# Editing a minibinder against a LacI/GalR-like sensor domain

A phenylalanine sits between two methionines along one helix of the target, a LacI/GalR-like sensor domain-containing transcriptional regulator from Lachnospiraceae. A 68-residue minibinder was edited against this protein, with each trial made on the running best and compared with it. All structures and outcomes came from computational prediction, and none was measured.

Target sequence: MGDVVEPESFQPTVLLTRHLIDQGMRRIGFLNENSRAYETMHDRFEGYLFAMRQAGIEPDPRLVKSDIGGEFYDPGNFERIVESYTVLPEAVVCGNDEIAKYLTQALRRKGIRVPEDVAVTGFDNDEEGMLDPFFTTVNVDVKWLGKRMVQCFLWRMAHPAAPYEKIVVSGEVIIRKSSIKHK

Starting binder: MRKREQVKEAIEDFVQLLKYVKKNGANPELIELAKEIFEILMRLAKDYDDEEMKEVKKEAKEGLEEIE

Folding the sequences together gives this model.
Amino acid sequence: MGDVVEPESFQPTVLLTRHLIDQGMRRIGFLNENSRAYETMHDRFEGYLFAMRQAGIEPDPRLVKSDIGGEFYDPGNFERIVESYTVLPEAVVCGNDEIAKYLTQALRRKGIRVPEDVAVTGFDNDEEGMLDPFFTTVNVDVKWLGKRMVQCFLWRMAHPAAPYEKIVVSGEVIIRKSSIKHK
Amino acid sequence: MRKREQVKEAIEDFVQLLKYVKKNGANPELIELAKEIFEILMRLAKDYDDEEMKEVKKEAKEGLEEIE
């Protein structure tokens, strides 16, 4: 137990999920490597749950896939995840952009279109600065986060007896093509 | 600035912090904070495996081990 510096995860994921709901989507899934492994990953799952329930939508447990062990990024794993959807979700909130990328590739290999058939959101803004970014995401300002980590550490060195602090660096939701369904 | 460069810079700053801590000493609470920072940075850098990134990740890991 001690000081923590981390990117904000709960509220941006609430907003991502609301963005999908506001477009009329109801069958919204969640996909993450292991939501229990890290505080921020748990908070993203909780944000998804909160948004769904606040909108009066009970999450379908068949669409929630969040404790996939072993070699999660194995190429066949995402194909098995897609095959496990007995009813296709209208959207999937992914724990991060890499998961969103692999899920999208697996969906497309099955002839399922993103976003037209399944909308997809991520987290981290891995596509920042790239030509033609695709994924709706949450920006993690890593330079600022790193600065705050160093500052927190130096402050703790100078104030060893101070109460512990949790510093949450906010991130901007960025809406892109992967989550916009045209009517 | 590309996300990769932001991540690399954050890890480089952390490496410099670890060198400062080694020179001046650390207590168990500072060591635990350094471990938390390291884990977050490694997760942010999970997808970057080029030689420069591998080197800074290695420096961060070695720096952390040296203050433990």

## Trial 1: N24V

The first edit replaced N24, in the binder's first helix. Its contacts were unknown because the starting design could not be placed reliably on the target. The variant came out far ahead in the prediction and became the running best. V24 only grazed target M157, too little to explain the gain, although a nonpolar residue may have helped the helices settle.

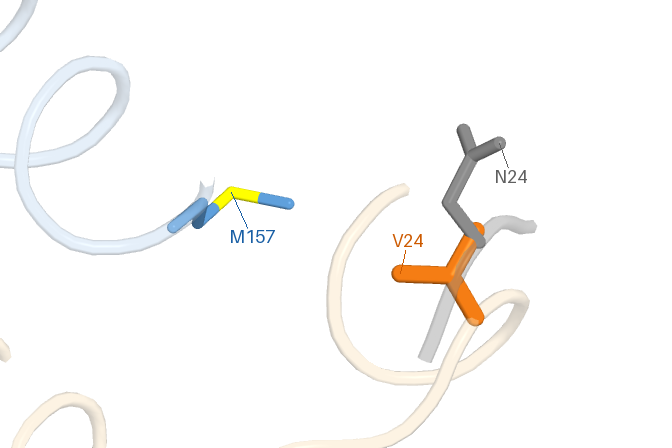
N24V near target M157, with the old side chain gray, the new one orange and target residues blue. Only one of the repeated predictions is pictured each time, with dashes for its possible hydrogen bonds; the text goes by what most predictions agree on, which may be fewer bonds.

## Trial 2: D47K

Binder loop residue D47 formed a salt bridge with target K101 but lay close to the like charges of E98 and D126. With lysine there, the design moved far ahead, and the edit was kept. K47 formed salt bridges with target D124 and D126, so the charge reversal probably turned repulsion into attraction.

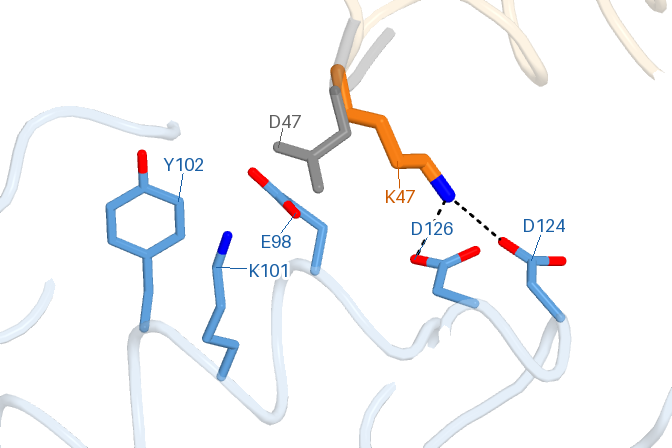
D47K with target E98, K101, D124 and D126.

## Trial 3: K3N

K3, in the binder's first helix, paired with target E128, hydrogen-bonded to N139 and the backbone of D124 and V140, and rested on V142. Asparagine put the design far behind and was rejected. No reliable placement remained, suggesting that the long, charged lysine had anchored the binder.

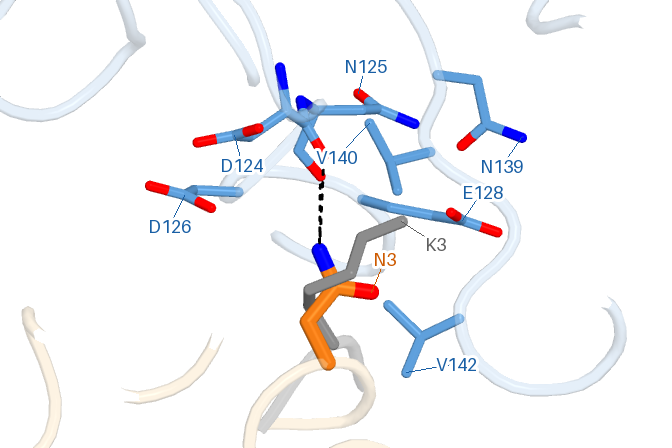
K3N with target D124, E128, N139, V140 and V142.

## Trial 4: E39Q

E39, in the binder's second helix, had no lasting contact with the target. The prediction was level after the edit, and the running best stood. Q39 made no steady contact either, which probably explained why removing the charge mattered so little.

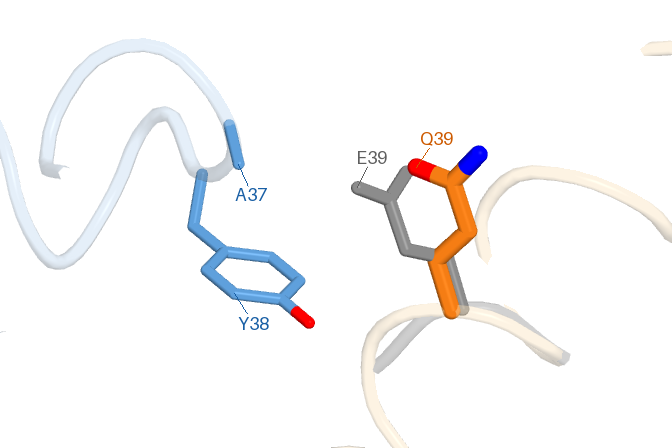
E39Q with target A37 and Y38.

## Trial 5: K46T

Further along the second helix, binder K46 formed a salt bridge with target E33. Threonine left the design about even and was not adopted. T46 had no steady partner on the target, so that salt bridge appeared dispensable.

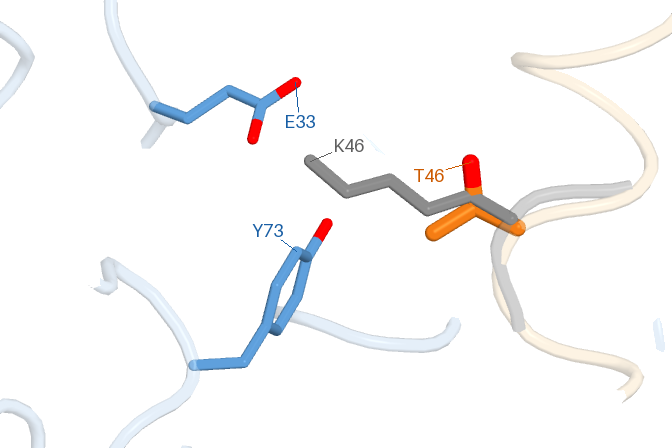
K46T with target E33 and Y73.

## Trial 6: K47L

Leucine replaced the binder lysine that paired with target D124 and D126. This variant fell far behind and was discarded. L47 lay against target E98 and D126 but could form no salt bridges. The acidic patch apparently needed a positive partner, beyond simply being rid of the original aspartate.

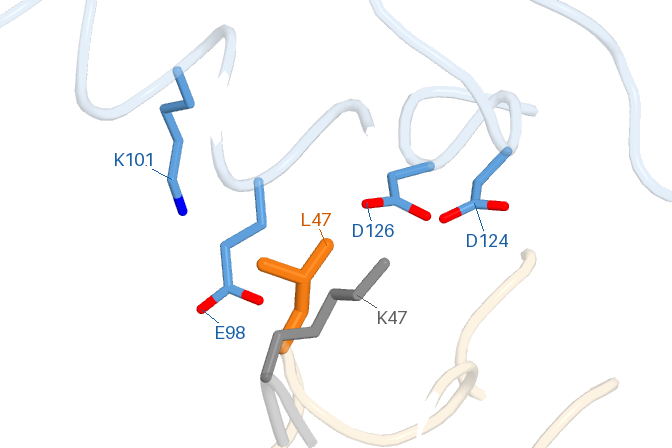
K47L with target E98, D124 and D126.

## Trial 7: K46R

Binder K46, paired with target E33, was next changed to arginine. The design came out ahead and became the running best. R46 kept the salt bridge and also packed against and hydrogen-bonded to target Y73. Since threonine had shown the bridge to be dispensable, the likelier benefit was the broad guanidinium group reaching the tyrosine.

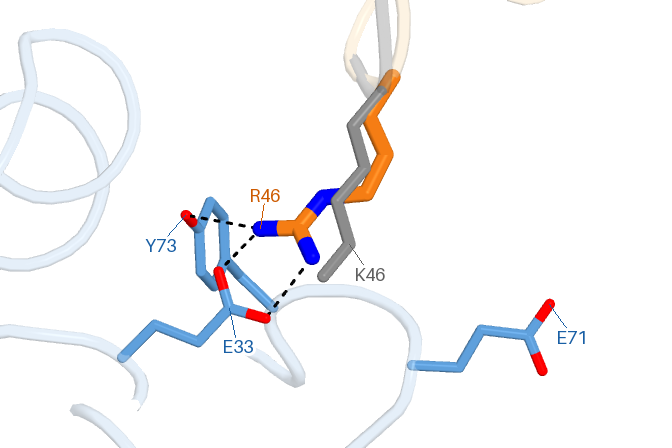
K46R with target E33, E71 and Y73.

## Trial 8: Q6W

Q6, in the binder's first helix, hydrogen-bonded to target E128 and the backbone of V142, while leaning on the V142 side chain. The prediction placed the tryptophan variant far behind, and glutamine stayed. W6 lay against target V142 and K143 without those hydrogen bonds. Added bulk seemed a poor substitute for well-placed polar groups.

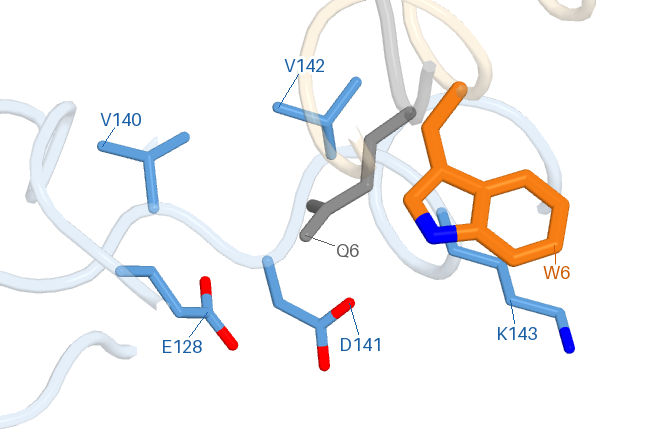
Q6W with target E128, V142 and K143.

## Trial 9: A10L

One helical turn on, binder A10 lightly brushed target V142 and G146. Leucine left the design far behind and was dropped. L10 pressed against both residues, but binder K3 and Q6 lost their hydrogen bonds to the backbone of target D124 and V142, respectively. The larger side chain may have wedged the helix out of position.

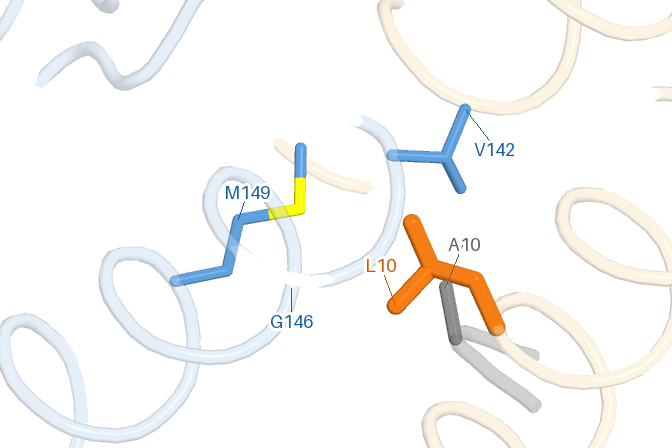
A10L with target V142, G146 and M149.

## Trial 10: I40T

I40, in the binder's second helix, rested on target M149. The threonine variant came out neither ahead nor behind, so isoleucine was retained. T40 still met M149, suggesting that a smaller, partly polar branched residue could do the same job.

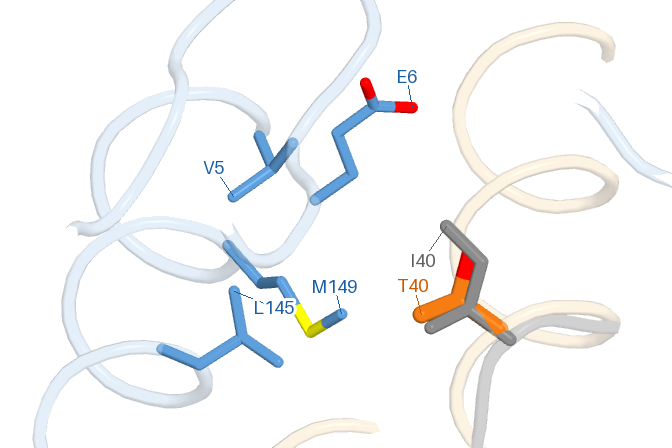
I40T with target E6, L145 and M149.

## Trial 11: L30M

Binder L30, earlier in that helix, nestled against target F153, R156 and M157. Methionine put the design behind and was not carried forward. M30 reached F153 and M157 but no longer R156. Branched leucine probably filled this space better than the more flexible, unbranched chain.

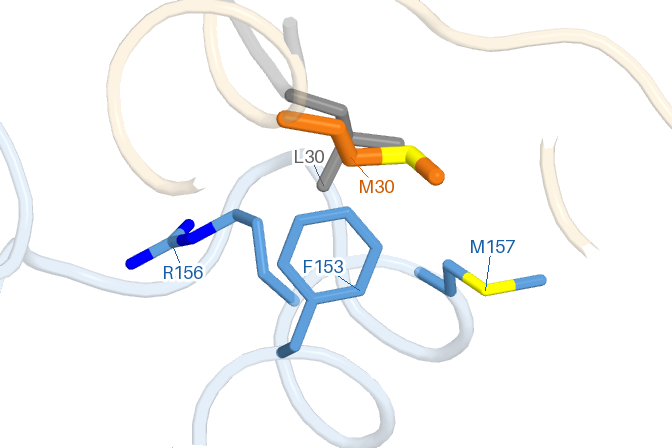
L30M with target F153, R156 and M157.

## Trial 12: E29Q

The neighboring binder residue, E29, lay against target Y164 and hydrogen-bonded to it. Glutamine gave an essentially unchanged prediction, and the running best stood. Q29 lost the hydrogen bond but packed against target Y164 and R156. Either the bond mattered little or the added packing offset it.

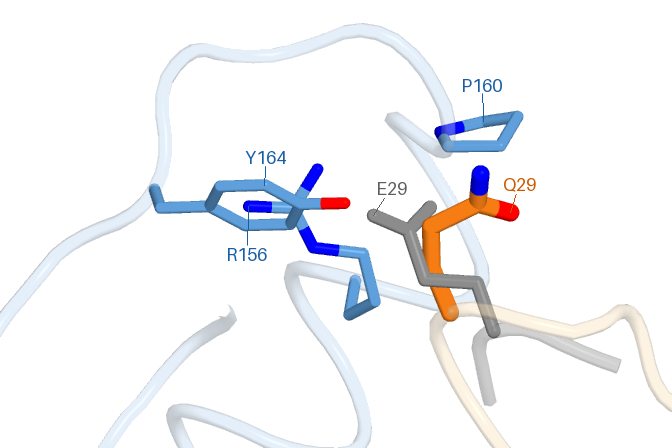
E29Q with target R156, P160 and Y164.

## Trial 13: V21M

V21, in the binder's first helix, sat against target F153. The methionine variant came out far behind and was set aside. M21 still touched F153, while binder I37 lost its contact with that ring. Crowding was possible, but the contacts did not clearly explain so large a setback.

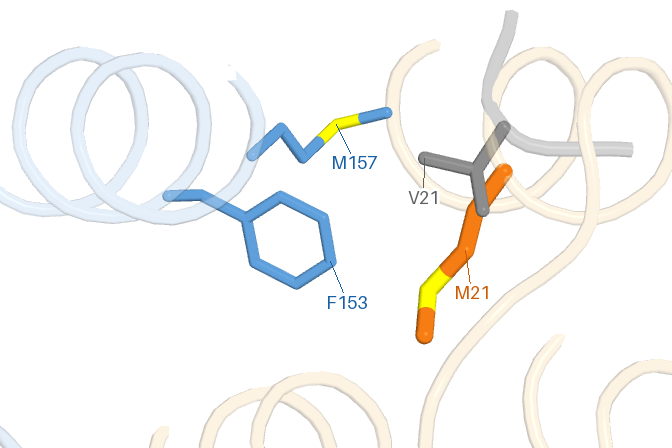
V21M with target F153 and M157.

## Trial 14: R2P

In the loop at the binder's N-terminus, R2 lay across target G129 and M130. With proline the design fell behind, so arginine remained. P2 only skimmed target E128; its short, rigid ring presumably could not cover the same stretch of loop.

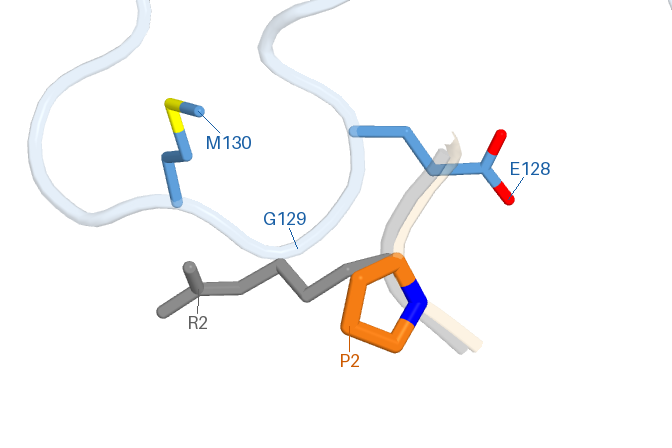
R2P with target E128, G129 and M130.

## Trial 15: K3N

This edit was repeated on the running best, which now carried R46. Binder K3 again paired with target E128 and hydrogen-bonded to N139 and the backbone of D124 and V140. The variant came out far behind and was rejected. N3 bonded to the backbone of target D124 and N125 but missed E128, N139 and V140, and binder Q6 lost its hydrogen bonds too. Asparagine seemed to lack the reach and charge to hold this network together.

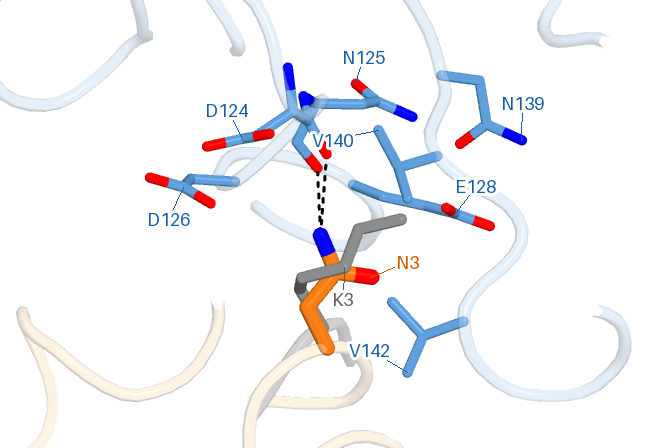
K3N with target D124, N125, E128, N139 and V140.

## Trial 16: I37V and R46H

Both edits lay in the binder's second helix, where I37 packed against target M149 and F153, and R46 engaged target E33 and Y73. Together they put the design far behind, and neither was kept. V37 retained both partners. H46 still touched Y73 and hydrogen-bonded to target E98, but lost the E33 salt bridge and the hydrogen bond to Y73. Thinner packing, the loss of arginine, or both could have been responsible.

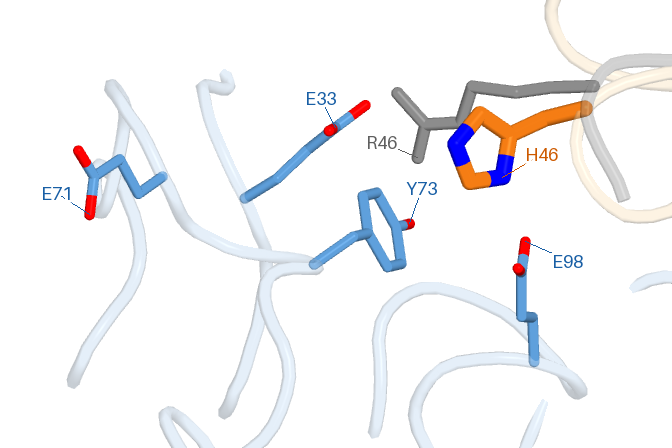
R46H with target E33, Y73 and E98.

## Trial 17: E36R and E39R

In the same binder helix, E36 made only glancing contact with target D3 and V4, and E39 had no steady partner. The double edit came out ahead and was carried forward. R36 packed against target G2 and hydrogen-bonded to the backbone of D3, while R39 remained unengaged. The new contacts, or a better charge match to the target's acidic N-terminus, may have helped, but neither edit was tested alone.

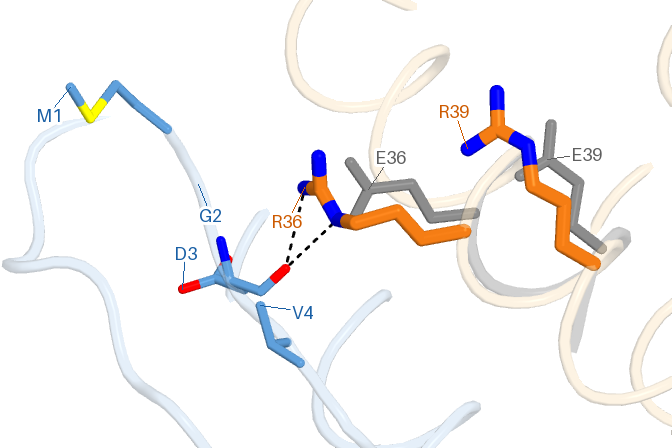
E36R and E39R with target M1, G2, D3 and V4.

## The resulting complex

The overall best carried N24V, E36R, E39R, K46R and D47K. It came out far ahead of the start, with a confidently predicted interface.

Final binder: MRKREQVKEAIEDFVQLLKYVKKVGANPELIELAKRIFRILMRLARKYDDEEMKEVKKEAKEGLEEIE

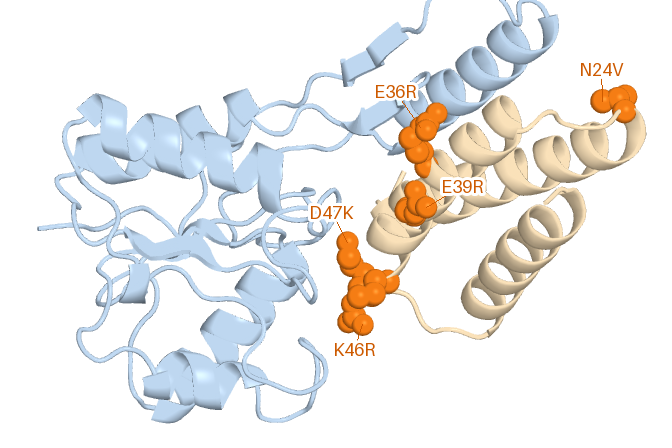
The whole final complex, with the target pale blue, the binder pale orange and side chains that differ from the start as orange spheres.

## What the predictions favored

Against the target helix bearing M149, F153 and M157, the predictions favored a closely fitted nonpolar face, supplied by binder L17, Y20, V21, L30, L33, A34, I37, I40 and L41. Branched side chains fared better than methionine at positions 21 and 30, and valine better than asparagine at 24. Position 40 tolerated threonine, and 29 and 39 tolerated glutamine.

Around the target's acidic D124, D126 and E128, they favored lysines at binder positions 3 and 47, with glutamine at 6 supplying hydrogen bonds and arginine at 2 covering the adjacent loop. Arginine was also preferred at 46, where it finally lay against target Y73 and paired with E98, and at 36 and 39 as a pair.

The changes to avoid, by these predictions, were an acidic or nonpolar residue at binder position 47, a short neutral one at 3, proline at 2, and extra bulk at 6 or 10, where the binder ran close to target V142.